# Minibinder mutations against GreA

The target is the bacterial transcription elongation factor GreA.

Target sequence: MESFYISQKKYEELQKELKRLKSEERPAVLKAIKEAKALGDLSENAEYKTAKEKQKFLESRISELQRKLANARILDESNFTTEKIVIGAKVTLKNLDNEDEEVYILVSKEESNYKENKISVDSPIGSSLIGKKEGDKLLVRTPGGNKKYKVLKIEKGF

Starting binder: SKKAREAVRKELNEVRSFAKKGLLSKSEIRDALEQAADGLEKKGIDVLDFLKNPDKYKEEILKEIQ

Predicted structure:
């Protein structure tokens, strides 16, 4: 199982959600199953089946969160460098094909949100940026074609 | 419903647009497509084929939402 980096904020969000699922959702689902069985139950009632499917989904979600929390590593500001692009960096790029500036924060898949410019280090652009320095030029092969960039600035992105 | 189908179509267009820009990993694209295709029996959606032929997959996914 691979470890991955996330922000302290995201780690706390995952812990809070896990606690909520275990303390609130799990008891509620168990109660729904018990009540469905008690209502003059034939073995195949729809309420029971629905509650059991919800239980299966819930336990899968709990297991996934537990695994993520066990393998998460929290980004540490004291050891963070901007000498080169690493996970957690905020990177300003010049798109050499159209002269636009583009800004991305490099994150793990677990924090990825392309609508907020948080891109995974596994994405074509993200993976090409890792290890680059300010002033470096790079050619990124993307599904939509090749793109040329110049690294303008590297900052802490968390 | 018609509103739900339009919302899914918009989501798939956004996924394709960002994927073509290189902003999504293959696993992220697959996850988004599979989530939109919830309840479909199709597995192993071909990310490259989706990027080349988006309407094919949109129609298949939208049929399941009716």
């Amino acid at each position: 199982m691979e470890s991955f980096y996330i922000s302290q904020k995201k780690y706390e969000e995952l812990q809070k959600e896990l606690k909520r699922l275990k303390s609130e959702e799990r008891p509620a689902v168990l109660k729904a199953i018990k009540e469905a069985k008690a209502l003059g139950d034939l073995s195949e009632n729809a309420e029971y089946k629905t509650a059991k499917e919800k239980q299966k989904f819930l336990e899968s979600r709990i297991s996934e969160l537990q695994r993520k929390l066990a393998n998460a590593r929290i980004l540490d500001e004291s050891n963070f460098t901007t000498e080169k692009i690493v996970i957690g960096a905020k990177v300003t790029l010049k798109n050499l094909d159209n002269e636009d500036e583009e800004v991305y924060i490099l994150v793990s898949k677990e924090e990825s949100n392309y609508k907020e410019n948080k891109i995974s280090v596994d994405s074509p652009i993200g993976s090409s940026l890792i290890g680059k320095k300010e002033g470096d030029k790079l050619l990124v092969r993307t599904p939509g074609g090749n793109k040329k960039y110049k690294v303008l600035k590297i900052e802490k992105g968390f | 419903s018609k509103k739900a189908r339009e919302a899914v179509r918009k989501e798939l267009n956004e996924v394709r647009s960002f994927a073509k820009k290189g902003l999504l990993s293959k696993s992220e694209i697959r996850d988004a497509l599979e989530q939109a295709a919830d309840g479909l029996e199709k597995k192993g959606i071909d990310v490259l084929d989706f990027l080349k032929n988006p309407d094919k997959y949109k129609e298949e996914i939208l049929k399941e939402i009716q």

Every structure here, and every gain, loss or unchanged result, is a computed estimate rather than a measurement.

## Glu14Gln and Ser25Arg

If the binder takes on Glu14Gln and Ser25Arg, its engagement with the target will likely stay about the same. In helix 1, position 14 trades a salt bridge with GreA's Lys115 for packing on Tyr114. In the following loop, Arg25 keeps the serine's contact with the target's Asp122 and adds a hydrogen bond to its backbone. Gains and losses may cancel, and the starting design remains the parent.

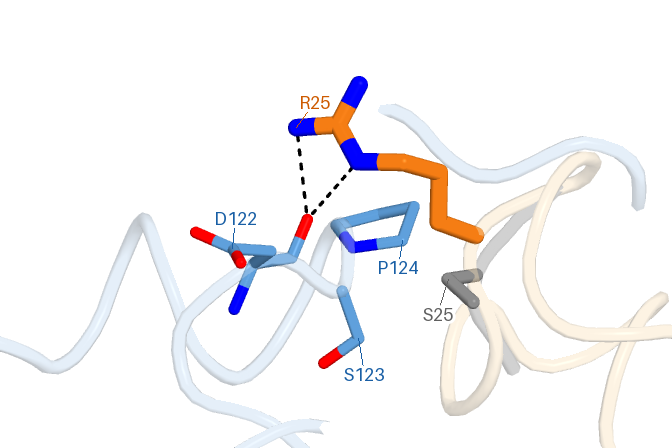
Ser25Arg beside GreA's Asp122, Ser123 and Pro124, with the old side chain gray, the new one orange and target residues blue. Throughout, dashed lines are the polar contacts of just the one model drawn; the discussion ignores those that don't recur across predictions.

## Phe18Lys

Phe18Lys is a probable impairment. Both side chains lie against GreA's Tyr114 from helix 1, but a flexible, charged lysine is presumably a poorer partner for that ring. The binder's Glu14 also loses its salt bridge to the target's Lys115. The parent stays.

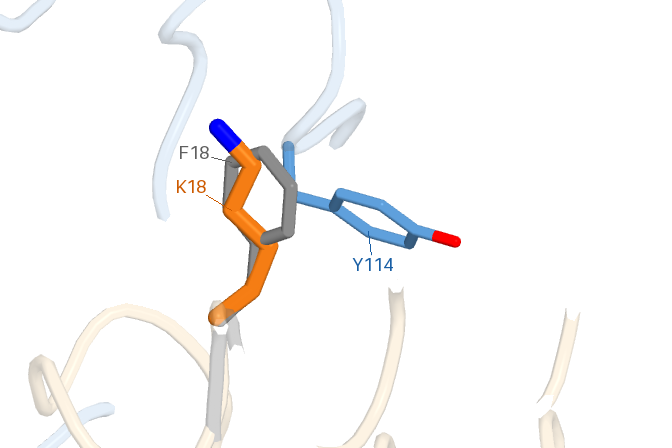
Phe18Lys beside GreA's Tyr114.

## Gly22Tyr and Leu23Ile

Together, Gly22Tyr and Leu23Ile sharply decrease predicted affinity. In the parent's loop, Gly22 makes a backbone hydrogen bond with GreA's Ile125, while Leu23 rests on Tyr104 and Ile119. The candidate cannot be placed reliably and is dropped. Either the added ring or the branching near the backbone could disturb this turn.

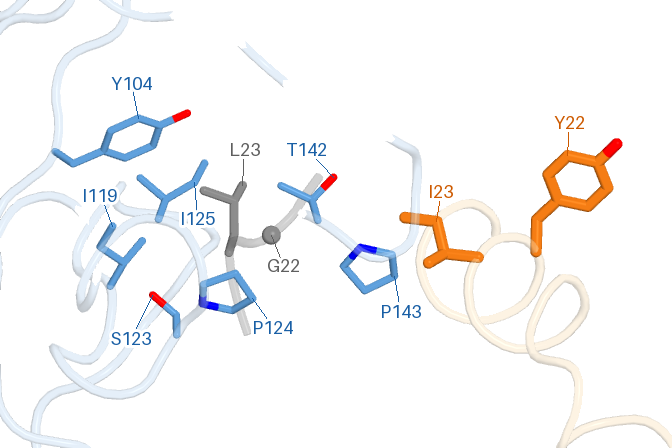
Gly22Tyr and Leu23Ile laid onto the parent's pose, near GreA's Tyr104, Ile119 and Ile125.

## Leu23Phe and Ser27Ala

When you put Leu23Phe and Ser27Ala into the binder, predicted affinity falls. Phe23 keeps the leucine's partners and also reaches GreA's Tyr114 and Ile125, while Ala27 in helix 2 lacks the hydroxyl that bonded to the target's Lys109. The broader packing brings no net benefit, though either mutation could be responsible. Neither is kept.

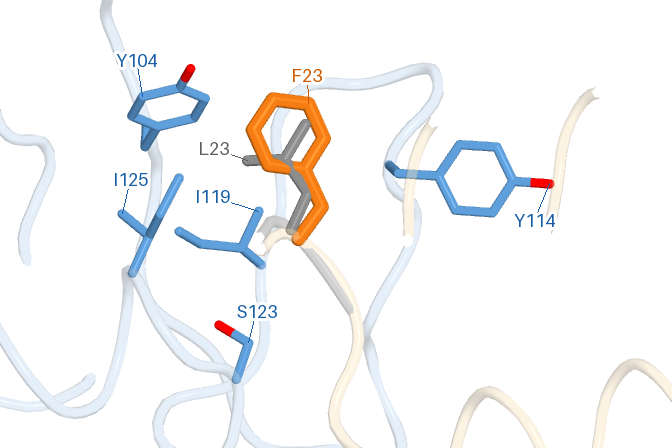
Leu23Phe among GreA's Tyr104, Tyr114, Ile119 and Ile125.

## Leu23Trp

Adding Leu23Trp should make binding weaker. The indole retains the leucine's contacts, adds packing on GreA's Tyr114 and hydrogen-bonds to Tyr104. However, the binder's Lys20 and Leu51 lose their packing on the target's Gly144 and Pro143, suggesting that the larger side chain shifts the binder's seating. Leu23 stays.

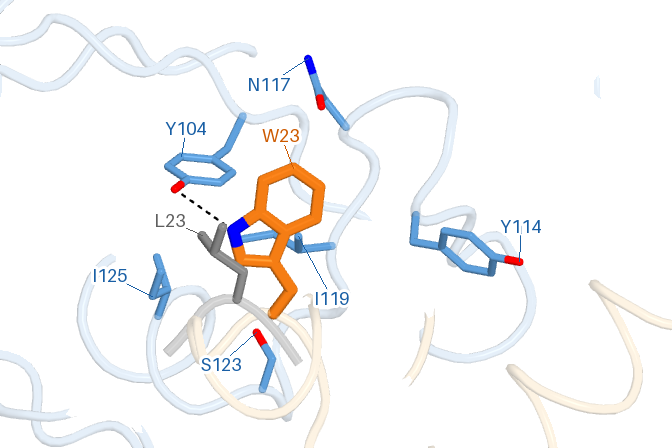
Leu23Trp among GreA's Tyr104, Tyr114 and Ile119.

## Leu24Phe

The predicted change in binding for Leu24Phe is a large decrease. The parent's Leu24 packs from the loop onto GreA's Tyr114, whereas the candidate has no dependable bound arrangement. A rigid ring may fit this space poorly, so the leucine remains.

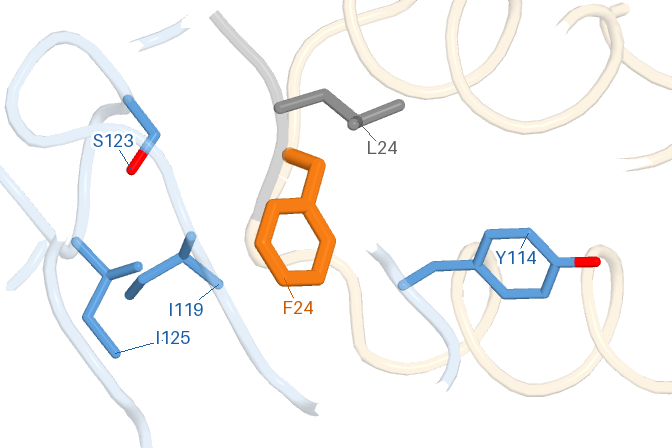
Leu24Phe near GreA's Tyr114, Ile119, Ser123 and Ile125.

## Ala19Ile

With Ala19Ile, the binder's engagement will likely be severely impaired. Ala19, late in helix 1, only grazes GreA's Pro143, and isoleucine leaves the docking uncertain. That faint contact does not explain so large a loss, although a branched side chain could crowd the binder's own fold. The mutation is discarded.

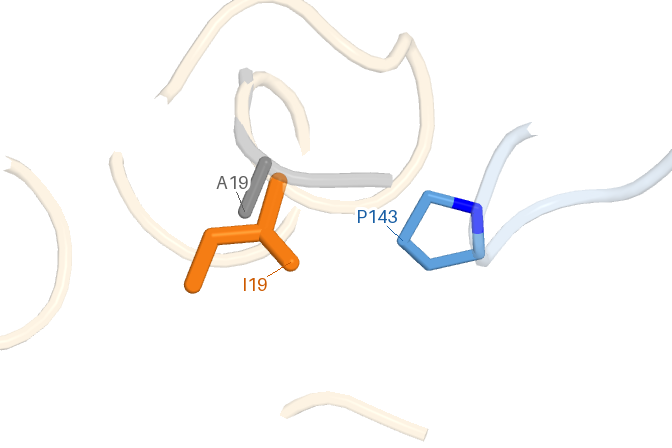
Ala19Ile beside GreA's Pro143.

## Glu11Asp and Asp31Leu

Glu11Asp with Asp31Leu is a probable setback. Shortening residue 11 in helix 1 removes its light contact with GreA's Tyr114 and Lys115. In helix 2, Leu31 cannot replace the aspartate's salt bridge to the target's Lys109, and the binder's Ser27 and Glu28 lose that lysine too. Losing this polar cluster is a plausible cause, and the parent stands.

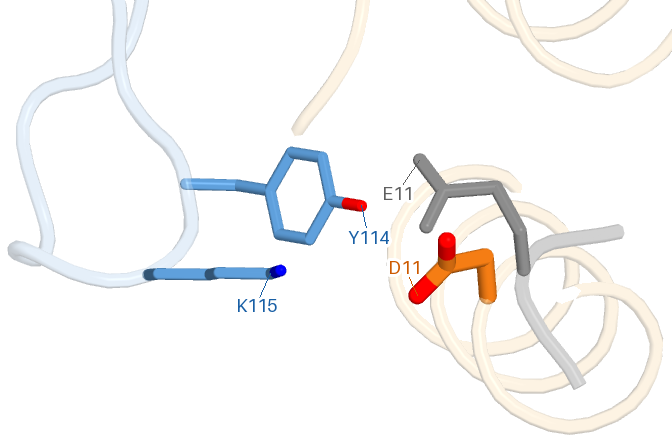
Glu11Asp near GreA's Tyr114 and Lys115.

## Gly22Leu

Within the binder, Gly22Leu greatly decreases predicted affinity. No convincing complex emerges to preserve the glycine's backbone bond with GreA's Ile125. This single mutation shows that position 22 is sensitive by itself, probably because the turn needs glycine's backbone freedom or lacks room for a side chain. Gly22 is retained.

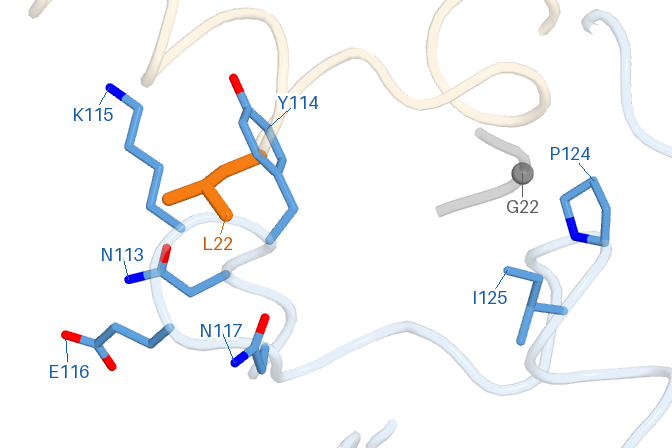
Gly22Leu laid onto the parent's pose, with GreA's Tyr114, Pro124 and Ile125.

## Phe18Ile and Glu28Lys

Put Phe18Ile and Glu28Lys into the binder, and predicted affinity falls steeply. In the parent, Phe18 covers GreA's Tyr114, while Glu28 in helix 2 lies against Lys109 and hydrogen-bonds to Ser112. The candidate's position is unresolved. Repulsion between Lys28 and the target's Lys109 is plausible but cannot be separated from the change at 18. Both are dropped.

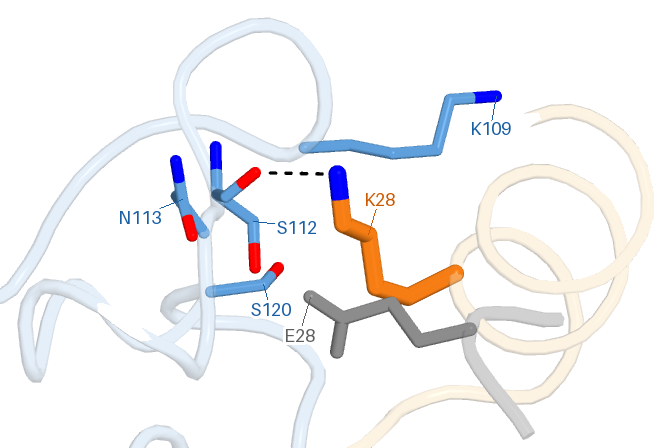
Glu28Lys near GreA's Lys109, Ser112 and Ser120.

## Phe18Tyr and Leu24Tyr

Adding Phe18Tyr and Leu24Tyr should weaken binding. Tyr18 still packs on GreA's Tyr114, but Tyr24 only brushes that ring and the target's Ser112, Ser123 and Pro124. As with Leu24Phe, an aromatic seems a poor substitute for the leucine, although Tyr18 may contribute. The parent is unchanged.

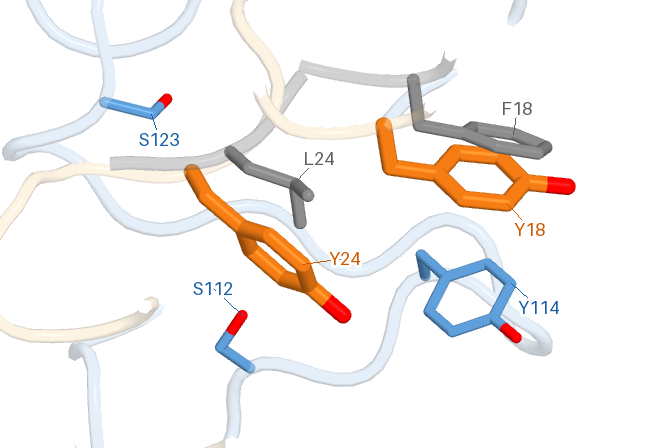
Leu24Tyr and Phe18Tyr near GreA's Ser112, Tyr114 and Ser123.

## Gly39Ser

For Gly39Ser, the computed change in binding is an increase. Gly39 in helix 2 has no consistent partner, and serine just reaches GreA's Lys115. The binder's Val15 gains packing on the target's Tyr114 and Glu28 bonds to Ser120, though it also nears the like-charged Asp122. Meanwhile, the binder's Lys20, Leu24 and Ser27 each lose a contact. Serine may help by steadying the helix or adjusting the fit. This candidate becomes the parent.

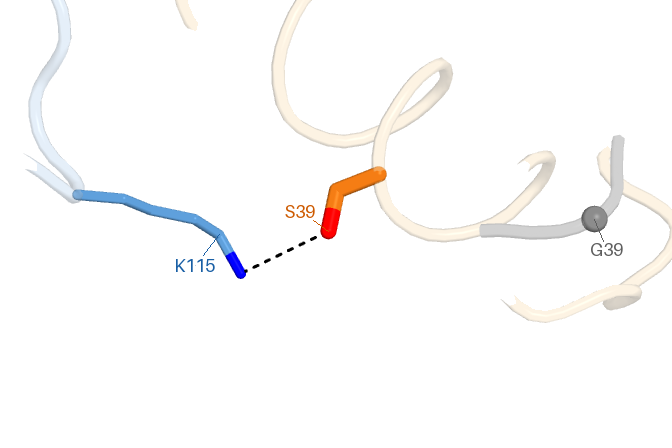
Gly39Ser beside GreA's Lys115, with the old binder laid onto the new pose.

## Leu23Glu and Ser27Tyr

If this parent takes on Leu23Glu and Ser27Tyr, its engagement will likely be far poorer. Leu23 now packs on GreA's Tyr104, Ile119 and Ile125, while Ser27 hardly meets Lys109. The candidate finds no trustworthy placement and is set aside. Burying a carboxylate in that hydrophobic patch would be costly, though Tyr27 may also interfere.

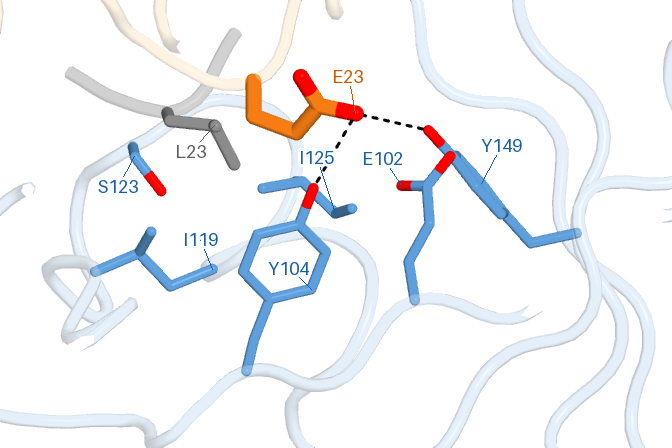
Leu23Glu among GreA's Glu102, Tyr104, Ile119 and Ile125.

## Lys20Val and Gly22Pro

Lys20Val with Gly22Pro is a probable major impairment. The parent's Lys20, at the end of helix 1, bonds through its backbone to GreA's Thr142 and Gly144, as Gly22 does to Ile125. The candidate's binding mode is uncertain. Proline restricts the turn and valine suits helices poorly, so either could upset these bonds. Neither is carried forward.

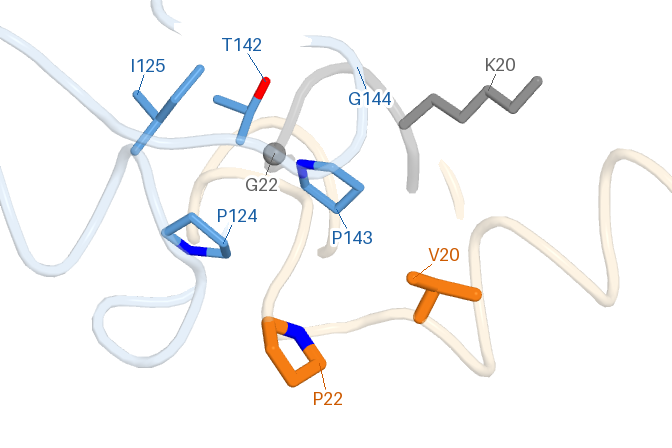
Gly22Pro and Lys20Val laid onto the parent's pose, near GreA's Ile125, Thr142 and Gly144.

## Glu14Met and Leu48Glu

Together, Glu14Met and Leu48Glu decrease predicted affinity. Met14 replaces the salt bridge to GreA's Lys115 with packing on Tyr114 and Lys115. In helix 3, Glu48 gives up the leucine's contact with the target's Thr50. The earlier Glu14Gln candidate also lacks that bridge without a net loss, which tentatively points to Glu48. The parent stays.

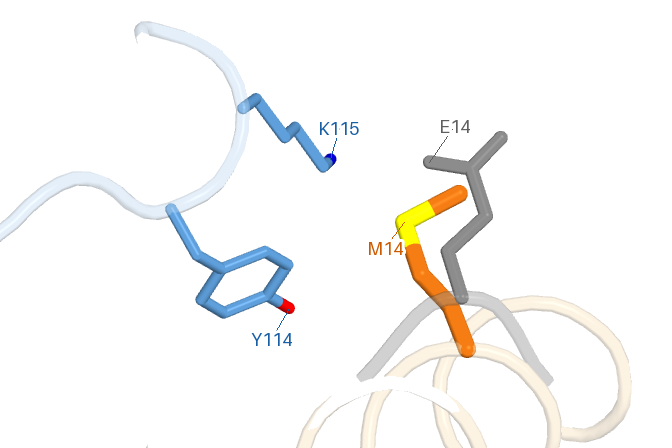
Glu14Met beside GreA's Tyr114 and Lys115.

## Phe18Leu and Ala36Ile

When Phe18Leu and Ala36Ile enter the binder, modelled affinity falls. Leu18 keeps GreA's Tyr114 but loses the phenylalanine's reach to Ile119, and Ile36 in helix 2 lacks the alanine's faint contact with the same tyrosine. The binder's Glu14 also loses its salt bridge. These contacts do not single out a cause, and both mutations are dropped.

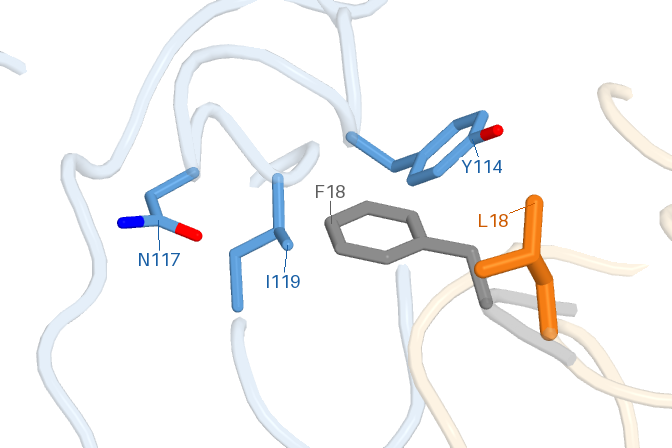
Phe18Leu near GreA's Tyr114, Asn117 and Ile119.

## Phe18Val and Pro54Ile

Adding Phe18Val and Pro54Ile should make binding much tighter. Val18 keeps GreA's Tyr114 and gives up Ile119, just as Leu18 does, so that change in contacts cannot explain the result. Position 54 in helix 3 has no lasting target contact before or after, but nearby Lys52 gains packing on GreA's Phe57. The binder's Asp38 loses a salt bridge to the target's Arg61, and Leu48 leaves Thr50. Replacing proline may let helix 3 settle differently, though neither mutation is tested alone. Both are kept.

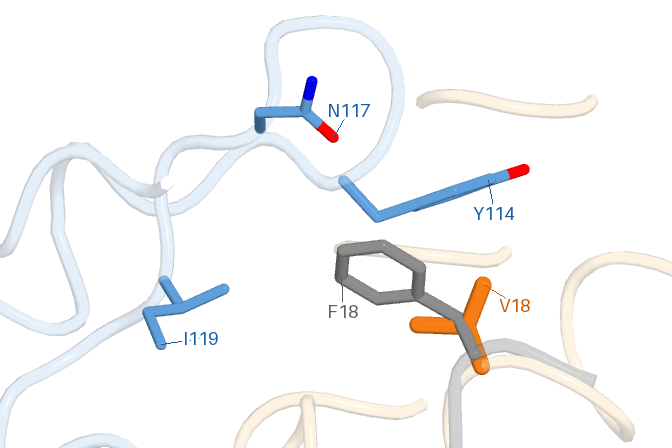
Phe18Val near GreA's Tyr114, Asn117 and Ile119.

## The resulting design

The best design carries Phe18Val, Gly39Ser and Pro54Ile. It is predicted to bind far better than the starting binder, with a confidently modelled interface.

Final binder: SKKAREAVRKELNEVRSVAKKGLLSKSEIRDALEQAADSLEKKGIDVLDFLKNIDKYKEEILKEIQ

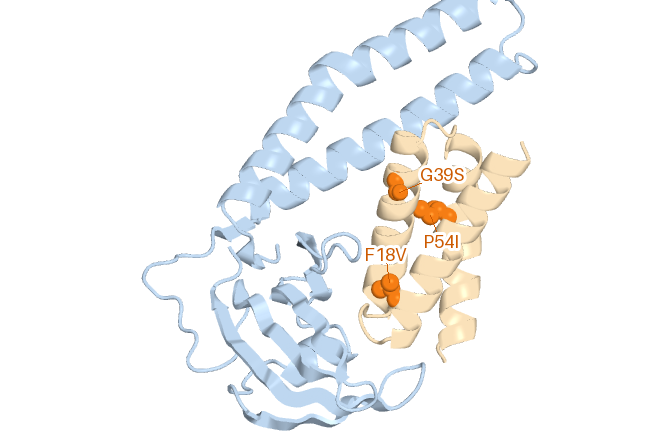
The final complex, with GreA pale blue, the binder pale orange and side chains that differ from the start as orange spheres.

## What GreA wants from a binder

The predictions favor a compact turn that offers backbone hydrogen bonds, from binder position 20 to GreA's Thr142 and Gly144 and from Gly22 to Ile125. Beside it, leucine at 23 suits the target's Tyr104, Ile119 and Ile125. Alanine at 19 and leucine at 24 are worth retaining.

GreA's Tyr114 is surrounded by the binder's Glu14, Val15, Val18, Ala32 and Gln35, with Gln35 also bonding to the target's backbone. Valine at 18 is supported only alongside Ile54, and serine is preferred to glycine at 39. Acidic side chains at binder positions 11 and 28 meet the target's Lys115 and Lys109. In helix 3, Leu48, Leu51 and Lys52 supply nonpolar surface to GreA's Phe57, Lys52 pairs with Glu53, and Ile65 rests on Pro143.

The predictions disfavor replacing Gly22, adding bulk at 19, aromatics at 23 or 24, and lysine at 18. On evidence from paired mutations only, they also discourage negative charge at 23 or 48 and removing it from 28 or 31.